Fitting a nanobody to an exonuclease domain

An aspartate on a strand, with hydrophobic residues and other acids nearby, marks this site on an exonuclease domain-containing protein from Pseudomonadota. Every structure and outcome here comes from computation, and none has been measured.

The target: MRLIILDTETTGLSPAEGRIVEIAAVEMLDGKLTGREFHHLLNPECPISEEISEIIGINDAMVADKPAFADIAQAFIDFVGDDKLVVHRAEFDKAFLGMS

The starting nanobody: QVQLVESGGGLVQAGDSLRLSCAASGRTIEDARMGWFRQAPGKERERVASISAFGIRKDYADSVKGRFTISRDNAKRTLYLQMNTLKPEDTAVYYCAALDERGRLYWGQGTQVTVSS

The two are predicted to dock like this:
Amino acid sequence: MRLIILDTETTGLSPAEGRIVEIAAVEMLDGKLTGREFHHLLNPECPISEEISEIIGINDAMVADKPAFADIAQAFIDFVGDDKLVVHRAEFDKAFLGMS
Amino acid sequence: QVQLVESGGGLVQAGDSLRLSCAASGRTIEDARMGWFRQAPGKERERVASISAFGIRKDYADSVKGRFTISRDNAKRTLYLQMNTLKPEDTAVYYCAALDERGRLYWGQGTQVTVSS
Repeated sequence: MRLIILDTETTGLSPAEGRIVEIAAVEMLDGKLTGREFHHLLNPECPISEEISEIIGINDAMVADKPAFADIAQAFIDFVGDDKLVVHRAEFDKAFLGMS
Repeated sequence: QVQLVESGGGLVQAGDSLRLSCAASGRTIEDARMGWFRQAPGKERERVASISAFGIRKDYADSVKGRFTISRDNAKRTLYLQMNTLKPEDTAVYYCAALDERGRLYWGQGTQVTVSS
């Protein structure tokens, strides 16, 4: 079974307009990583707070010349392929980690 | 509330290894980015390493690349820092940090690492 594992980073304290600044996805086949990955820094088109930048290691200067998500969306769809599950959710994480 | 408790610090000699642990407890940590920071006396706190929620992305300060490895065990709610080939310059209080999905930043109390020459 092919599975795409997805991590994203966002602009943090801009919830109404929260935007992705980094997308990282890896392919797993029959429970094993295949080595295929999809990774981009993205221009969120809004500021990243200094506090968020400190922990994620991504600041406004690093993403100023990067594509917006819309510019790479088709490439992401092509990487995911024929509707294999892409999972990055608080509910998934809670179920997986057994959080109370 | 999220609580972070570091352990594993101590006094070692240059060239030694240490493994730091950070136990996380509380409400919501499942999709948090986590990291290790350090602060030496008289210096500003600096990022040592960070790791994404599923561990797909790991980032390291240049001064520790190739020597330190960050990892996490989400089932145990524990963050690790494997520190190899320690140098006197690595002497600092090491702090665990977590950044939740709403942008709230949580810090541990810190654990002292002292590397003698």

Numbering is sequential along each chain, not by an antibody scheme. The aspartate is the target's D7, which faces the binder's CDR2 loop. Each candidate makes substitutions in the best binder so far, the incumbent, and is compared with it.

Problem: CDR2 takes S to N at position 52, G to Y at 55 and R to Y at 57. S52 hydrogen-bonds to the target's D7, G55 grazes it, and R57 salt-bridges the target's E22. Is the modelled complex more or less stable?

Solution: Less stable, with no reliable pose. Crowding or the lost charge could be responsible.

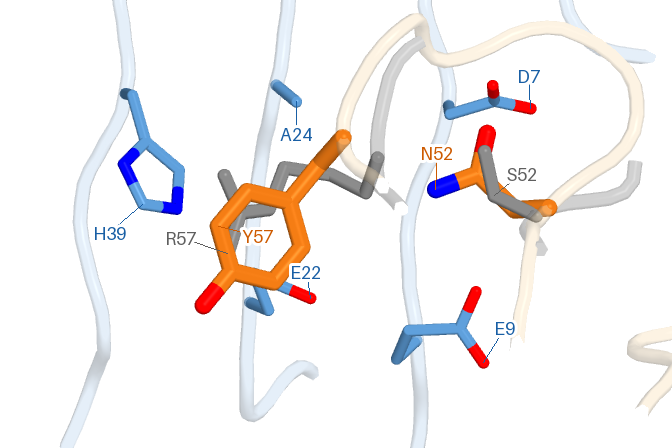
R to Y at 57 and S to N at 52, overlaid on the earlier pose near target D7 and E22, with old side chains gray, new ones orange and target residues blue. Throughout, dashed lines are the polar contacts of just the one model drawn; the description keeps to bonds found in a majority of the models.

Problem: E to D at position 30 shortens a CDR1 residue with no steady contact. Is predicted binding stronger or weaker?

Solution: Neither. D30 meets the target's H88 and hydrogen-bonds to it through the backbone, without evident benefit.

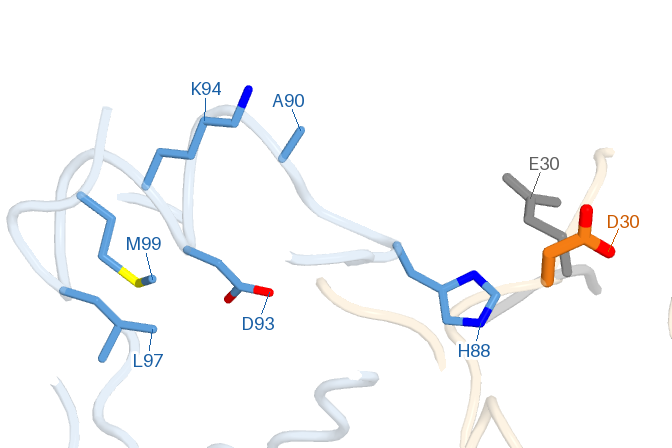
E to D at 30, with target H88.

Problem: S to T at position 50 comes with F to V at 54. S50 hydrogen-bonds to the target's I55 backbone, and F54 lies against its I5, D7 and H88. This candidate is predicted to bind better: agree or disagree?

Solution: Disagree; it fares worse and finds no dependable pose. Either substitution could be the cause.

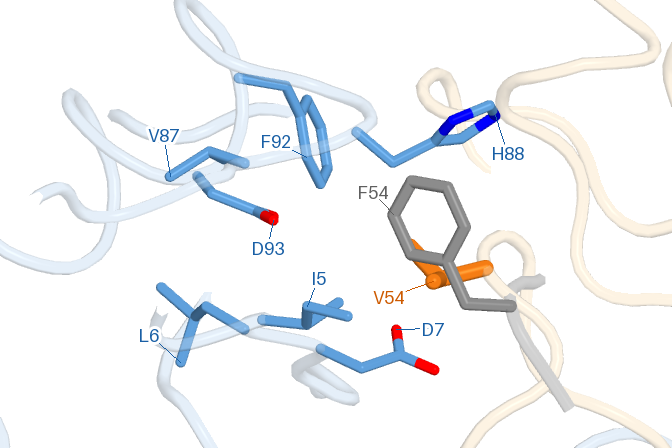
F to V at 54, with target I5, D7 and H88.

Problem: R to Y at position 33 replaces a CDR1 arginine that salt-bridges the target's E9 and E22. Does predicted stability rise or fall?

Solution: It falls, and the pose is uncertain. These acids probably need a positive partner.

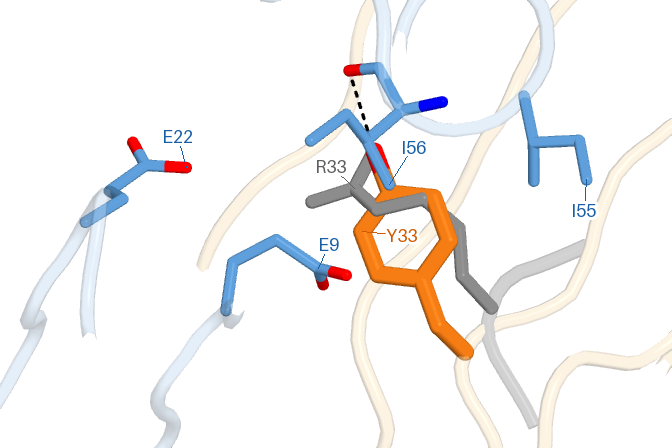
R to Y at 33, with target E9 and E22.

Problem: E to R at position 101 reverses the charge of a CDR3 residue without a steady contact. Is binding expected to be stronger or weaker?

Solution: Stronger, making this the incumbent. R101 salt-bridges the target's D93, hydrogen-bonds to its T8 side chain and backbone, and rests on its F92. A long cation seems to suit this acidic spot.

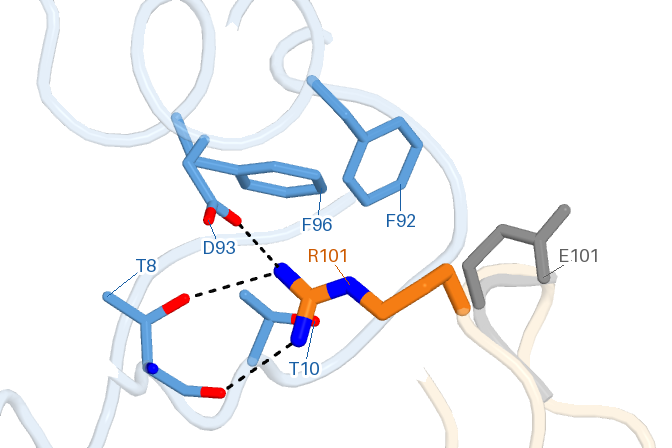
E to R at 101, with target T8, F92 and D93.

Problem: R to D at position 33 and R to K at 57 replace the partners of the target's E9 and E22, respectively. Agree or disagree that predicted binding improves?

Solution: Disagree; it is far worse, with no trustworthy pose. D33 may repel the target's E9, though the lysine's share is unknown.

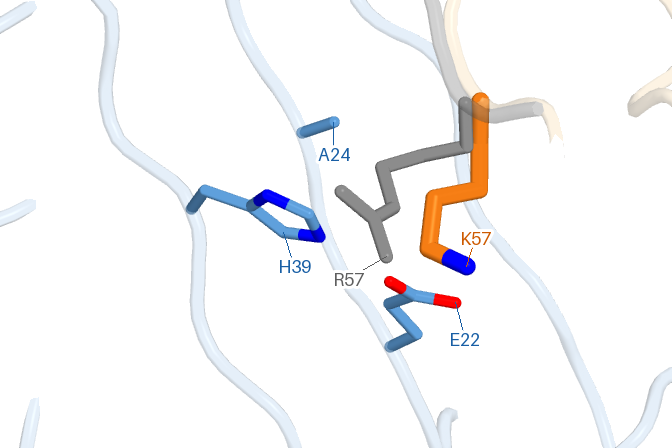
R to K at 57, with target E22, A24 and H39.

Problem: A to S at position 98 adds a hydroxyl to a CDR3 residue lacking steady contacts. Is the computed complex more or less stable?

Solution: About equally stable. The serine finds no lasting partner either.

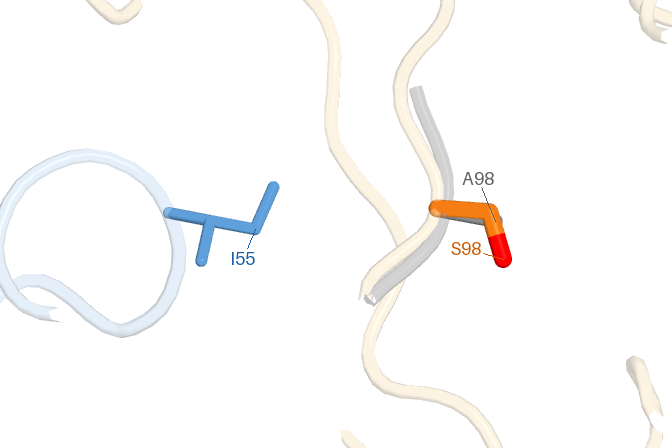
A to S at 98, with target I55.

Problem: D to W at position 31 joins R to N at 33. D31 salt-bridges the target's R89, and R33 its E9. Stronger or weaker, by prediction?

Solution: Much weaker, without a credible pose. Losing both charge pairs is a plausible cause.

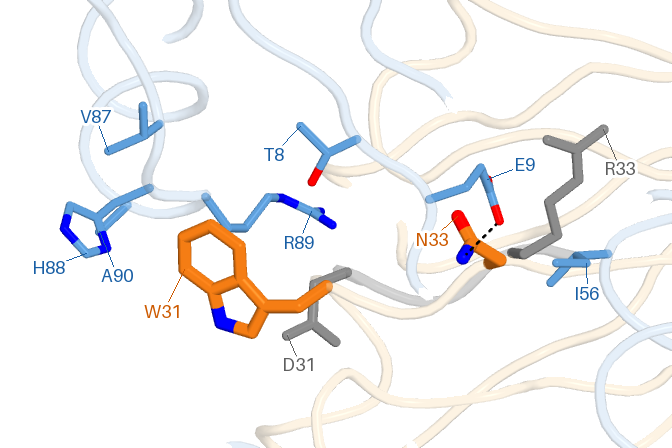
D to W at 31 and R to N at 33, with target E9, H88 and R89.

Problem: F to T at position 54 removes a ring touching the target's I5, D7, V86, V87 and H88. The claim is better predicted binding: agree or disagree?

Solution: Disagree; it is about equal. T54 loses the valines but adds a hydrogen bond to the target's D7, which may compensate, while neighbouring contacts shift. F54 stays.

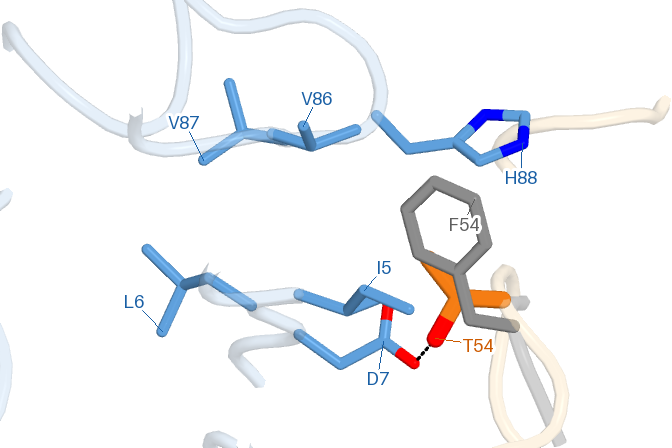
F to T at 54, with target I5, D7 and H88.

Problem: A candidate has F to Q at position 54, R to A at 57 and R to W at 102. F54 covers the target's I5, R57 pairs with its E22, and R102 brushes its L13. More or less stable in the model?

Solution: Less stable. Q54 hydrogen-bonds to the target's H88 and W102 skims its G12, but A57 loses the salt bridge and R101 releases the target's T8. Those losses may matter, though none is isolated.

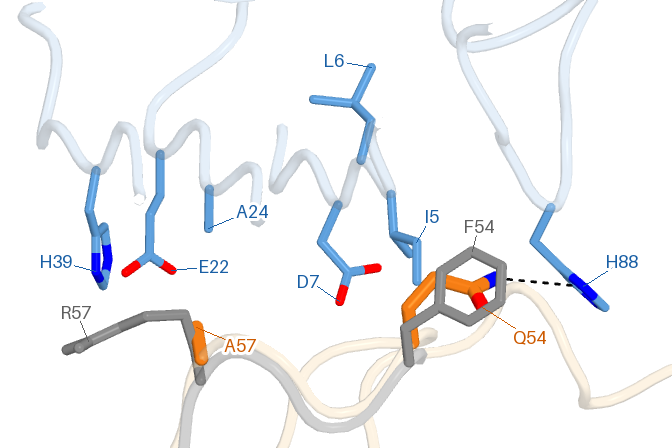
F to Q at 54 and R to A at 57, with target D7, E22 and H88.

Problem: F to G at position 54 strips away the side chain lying on the target's I5 and H88. Is predicted binding stronger or weaker?

Solution: Weaker. G54 keeps only its backbone hydrogen bond to the target's D7. Since threonine is tolerated, some side chain seems useful here, though it need not be aromatic.

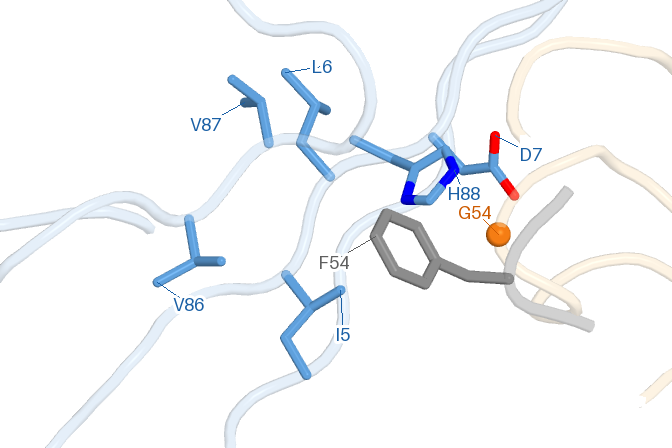
F to G at 54, with target I5, D7 and H88.

Problem: R to I at position 101 changes the residue engaging the target's T8, F92 and D93. Agree or disagree that modelled binding improves?

Solution: Disagree; it worsens. I101 retains only the target's F92, suggesting that arginine's polar tip supplies the advantage.

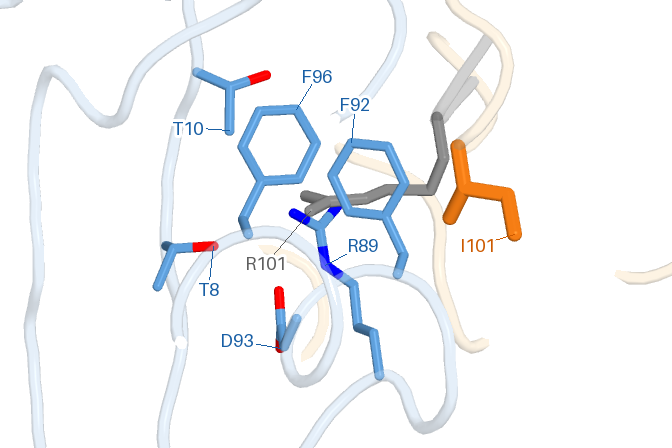
R to I at 101, with target T8, F92 and D93.

Problem: D to G at position 59 trims a CDR2 residue that grazes the target's I56. Is the predicted complex more or less stable?

Solution: About the same. G59 has no steady contact, and the old one apparently adds little.

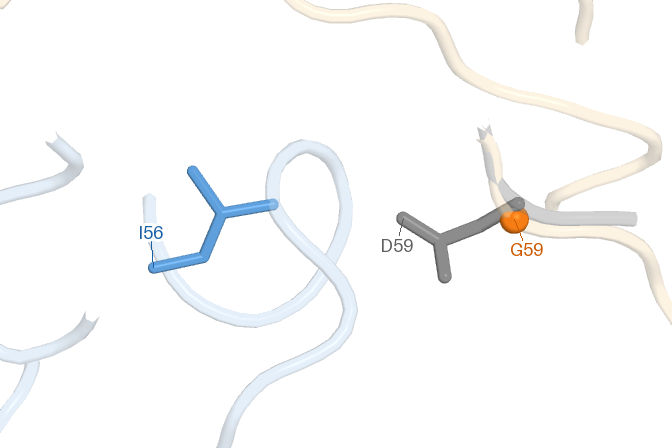
D to G at 59, with target I56.

Problem: E to D at position 30 accompanies I to L at 56. In the incumbent, E30's backbone hydrogen-bonds to the target's H88, and binder I56 sits on the target's I5, L6, D7, A24 and V26. Is expected binding stronger or weaker?

Solution: Stronger, and both carry forward. D30 touches the target's R89, while L56 keeps the old contacts except L6. The earlier tie for D30 hints that leucine fits this hydrophobic patch better, but leucine is never tested alone.

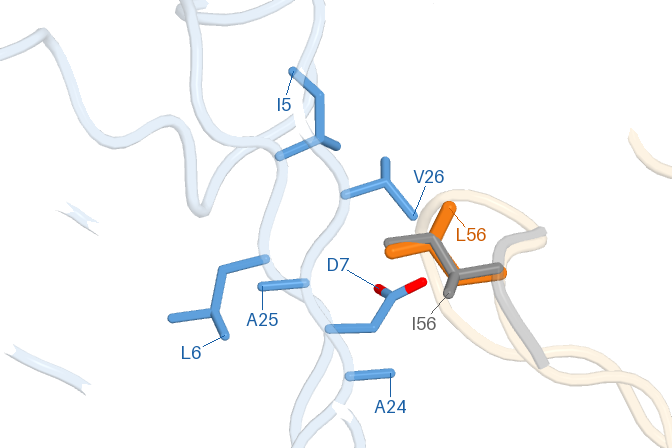
I to L at 56, with target I5, A24 and V26.

Problem: L to M at position 105 alters a CDR3 residue resting on the target's E51. Agree or disagree that it is predicted to bind better?

Solution: Agree, and it becomes the incumbent. M105 also reaches the target's I55, and the binder's R47 and S50 pack against the same helix. Methionine's flexible length probably helps cover it.

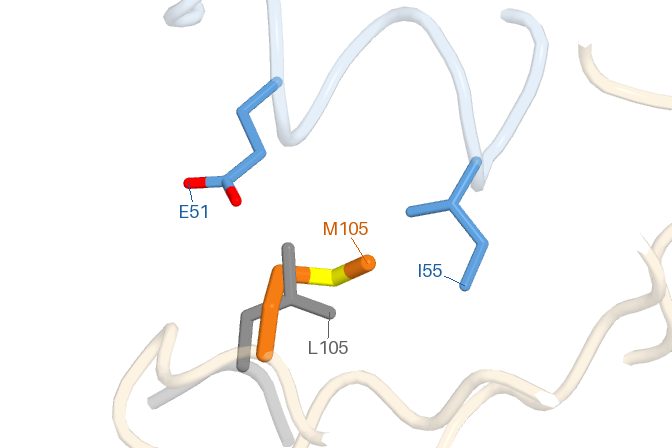
L to M at 105, with target E51 and I55.

Problem: S to G at position 52 removes a hydroxyl bonded to the target's D7. More or less stable, as modelled?

Solution: Far less stable. G52 hardly reaches the aspartate, and CDR1 contacts rearrange. The lost hydrogen bond is the likely cause, perhaps along with a looser loop.

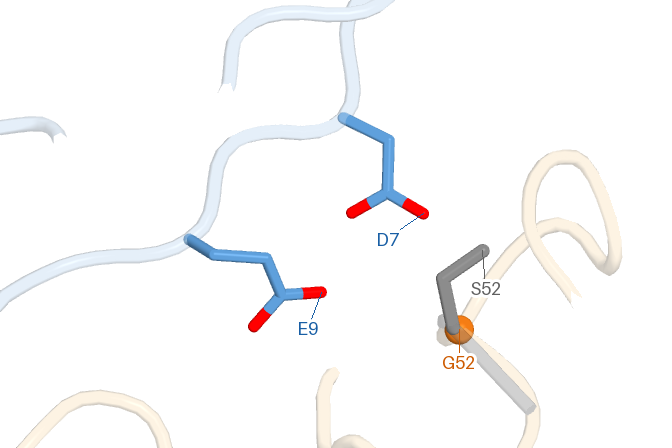
S to G at 52, with target D7 and E9.

Problem: D to E at position 31 comes with M to L at 34 and F to Q at 54. D31 touches the target's R89, M34 brushes its I55, and F54 contacts its I5, D7 and V87. Is predicted binding stronger or weaker?

Solution: Stronger, and all are kept. E31 lies against the target's H88 and R89 and hydrogen-bonds to the R89 backbone. L34 has no steady contact, and Q54 retains the target's I5 and D7. Glutamate's reach may help, but the credit cannot be divided.

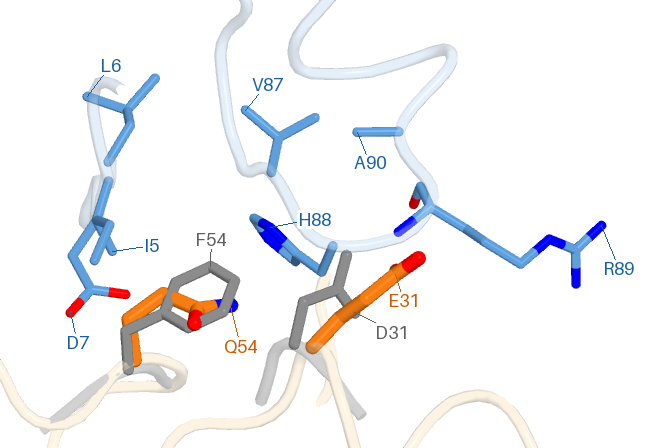
F to Q at 54 and D to E at 31, with target I5, D7, H88 and R89.

That candidate is the best overall, with a confidently modelled interface and far better predicted binding than the start. It carries D30, E31, L34, Q54, L56, R101 and M105: QVQLVESGGGLVQAGDSLRLSCAASGRTIDEARLGWFRQAPGKERERVASISAQGLRKDYADSVKGRFTISRDNAKRTLYLQMNTLKPEDTAVYYCAALDRRGRMYWGQGTQVTVSS

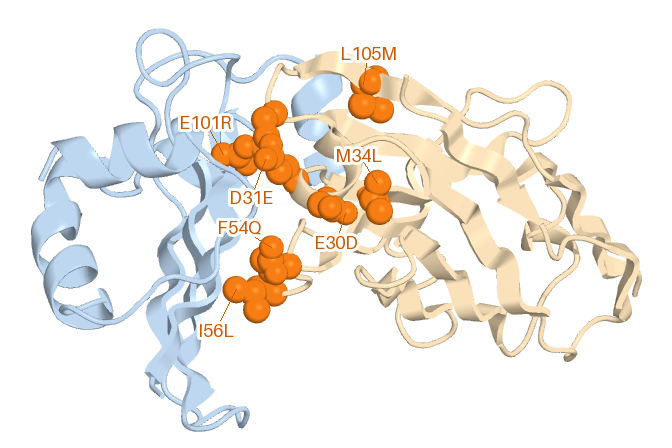
The final complex, target pale blue and binder pale orange, with side chains that differ from the start as orange spheres.

The predictions favor a binder that cradles the target's D7 with the S52 hydroxyl and the backbone of positions 53 to 56. They favor arginines at 33, 57 and 101, facing the target's E9, E22 and D93, although 57 is never varied alone.

Around those polar anchors, the favored design puts leucine at 56 against the target's I5, A24 and V26, and covers the target's I55 helix with F37, R47, S50, L99 and M105. An acid at 31 sits beside the target's H88 and R89, and position 54 accepts aromatic or polar side chains. The things to avoid are glycine at 52 or 54 and giving up the anchoring arginines.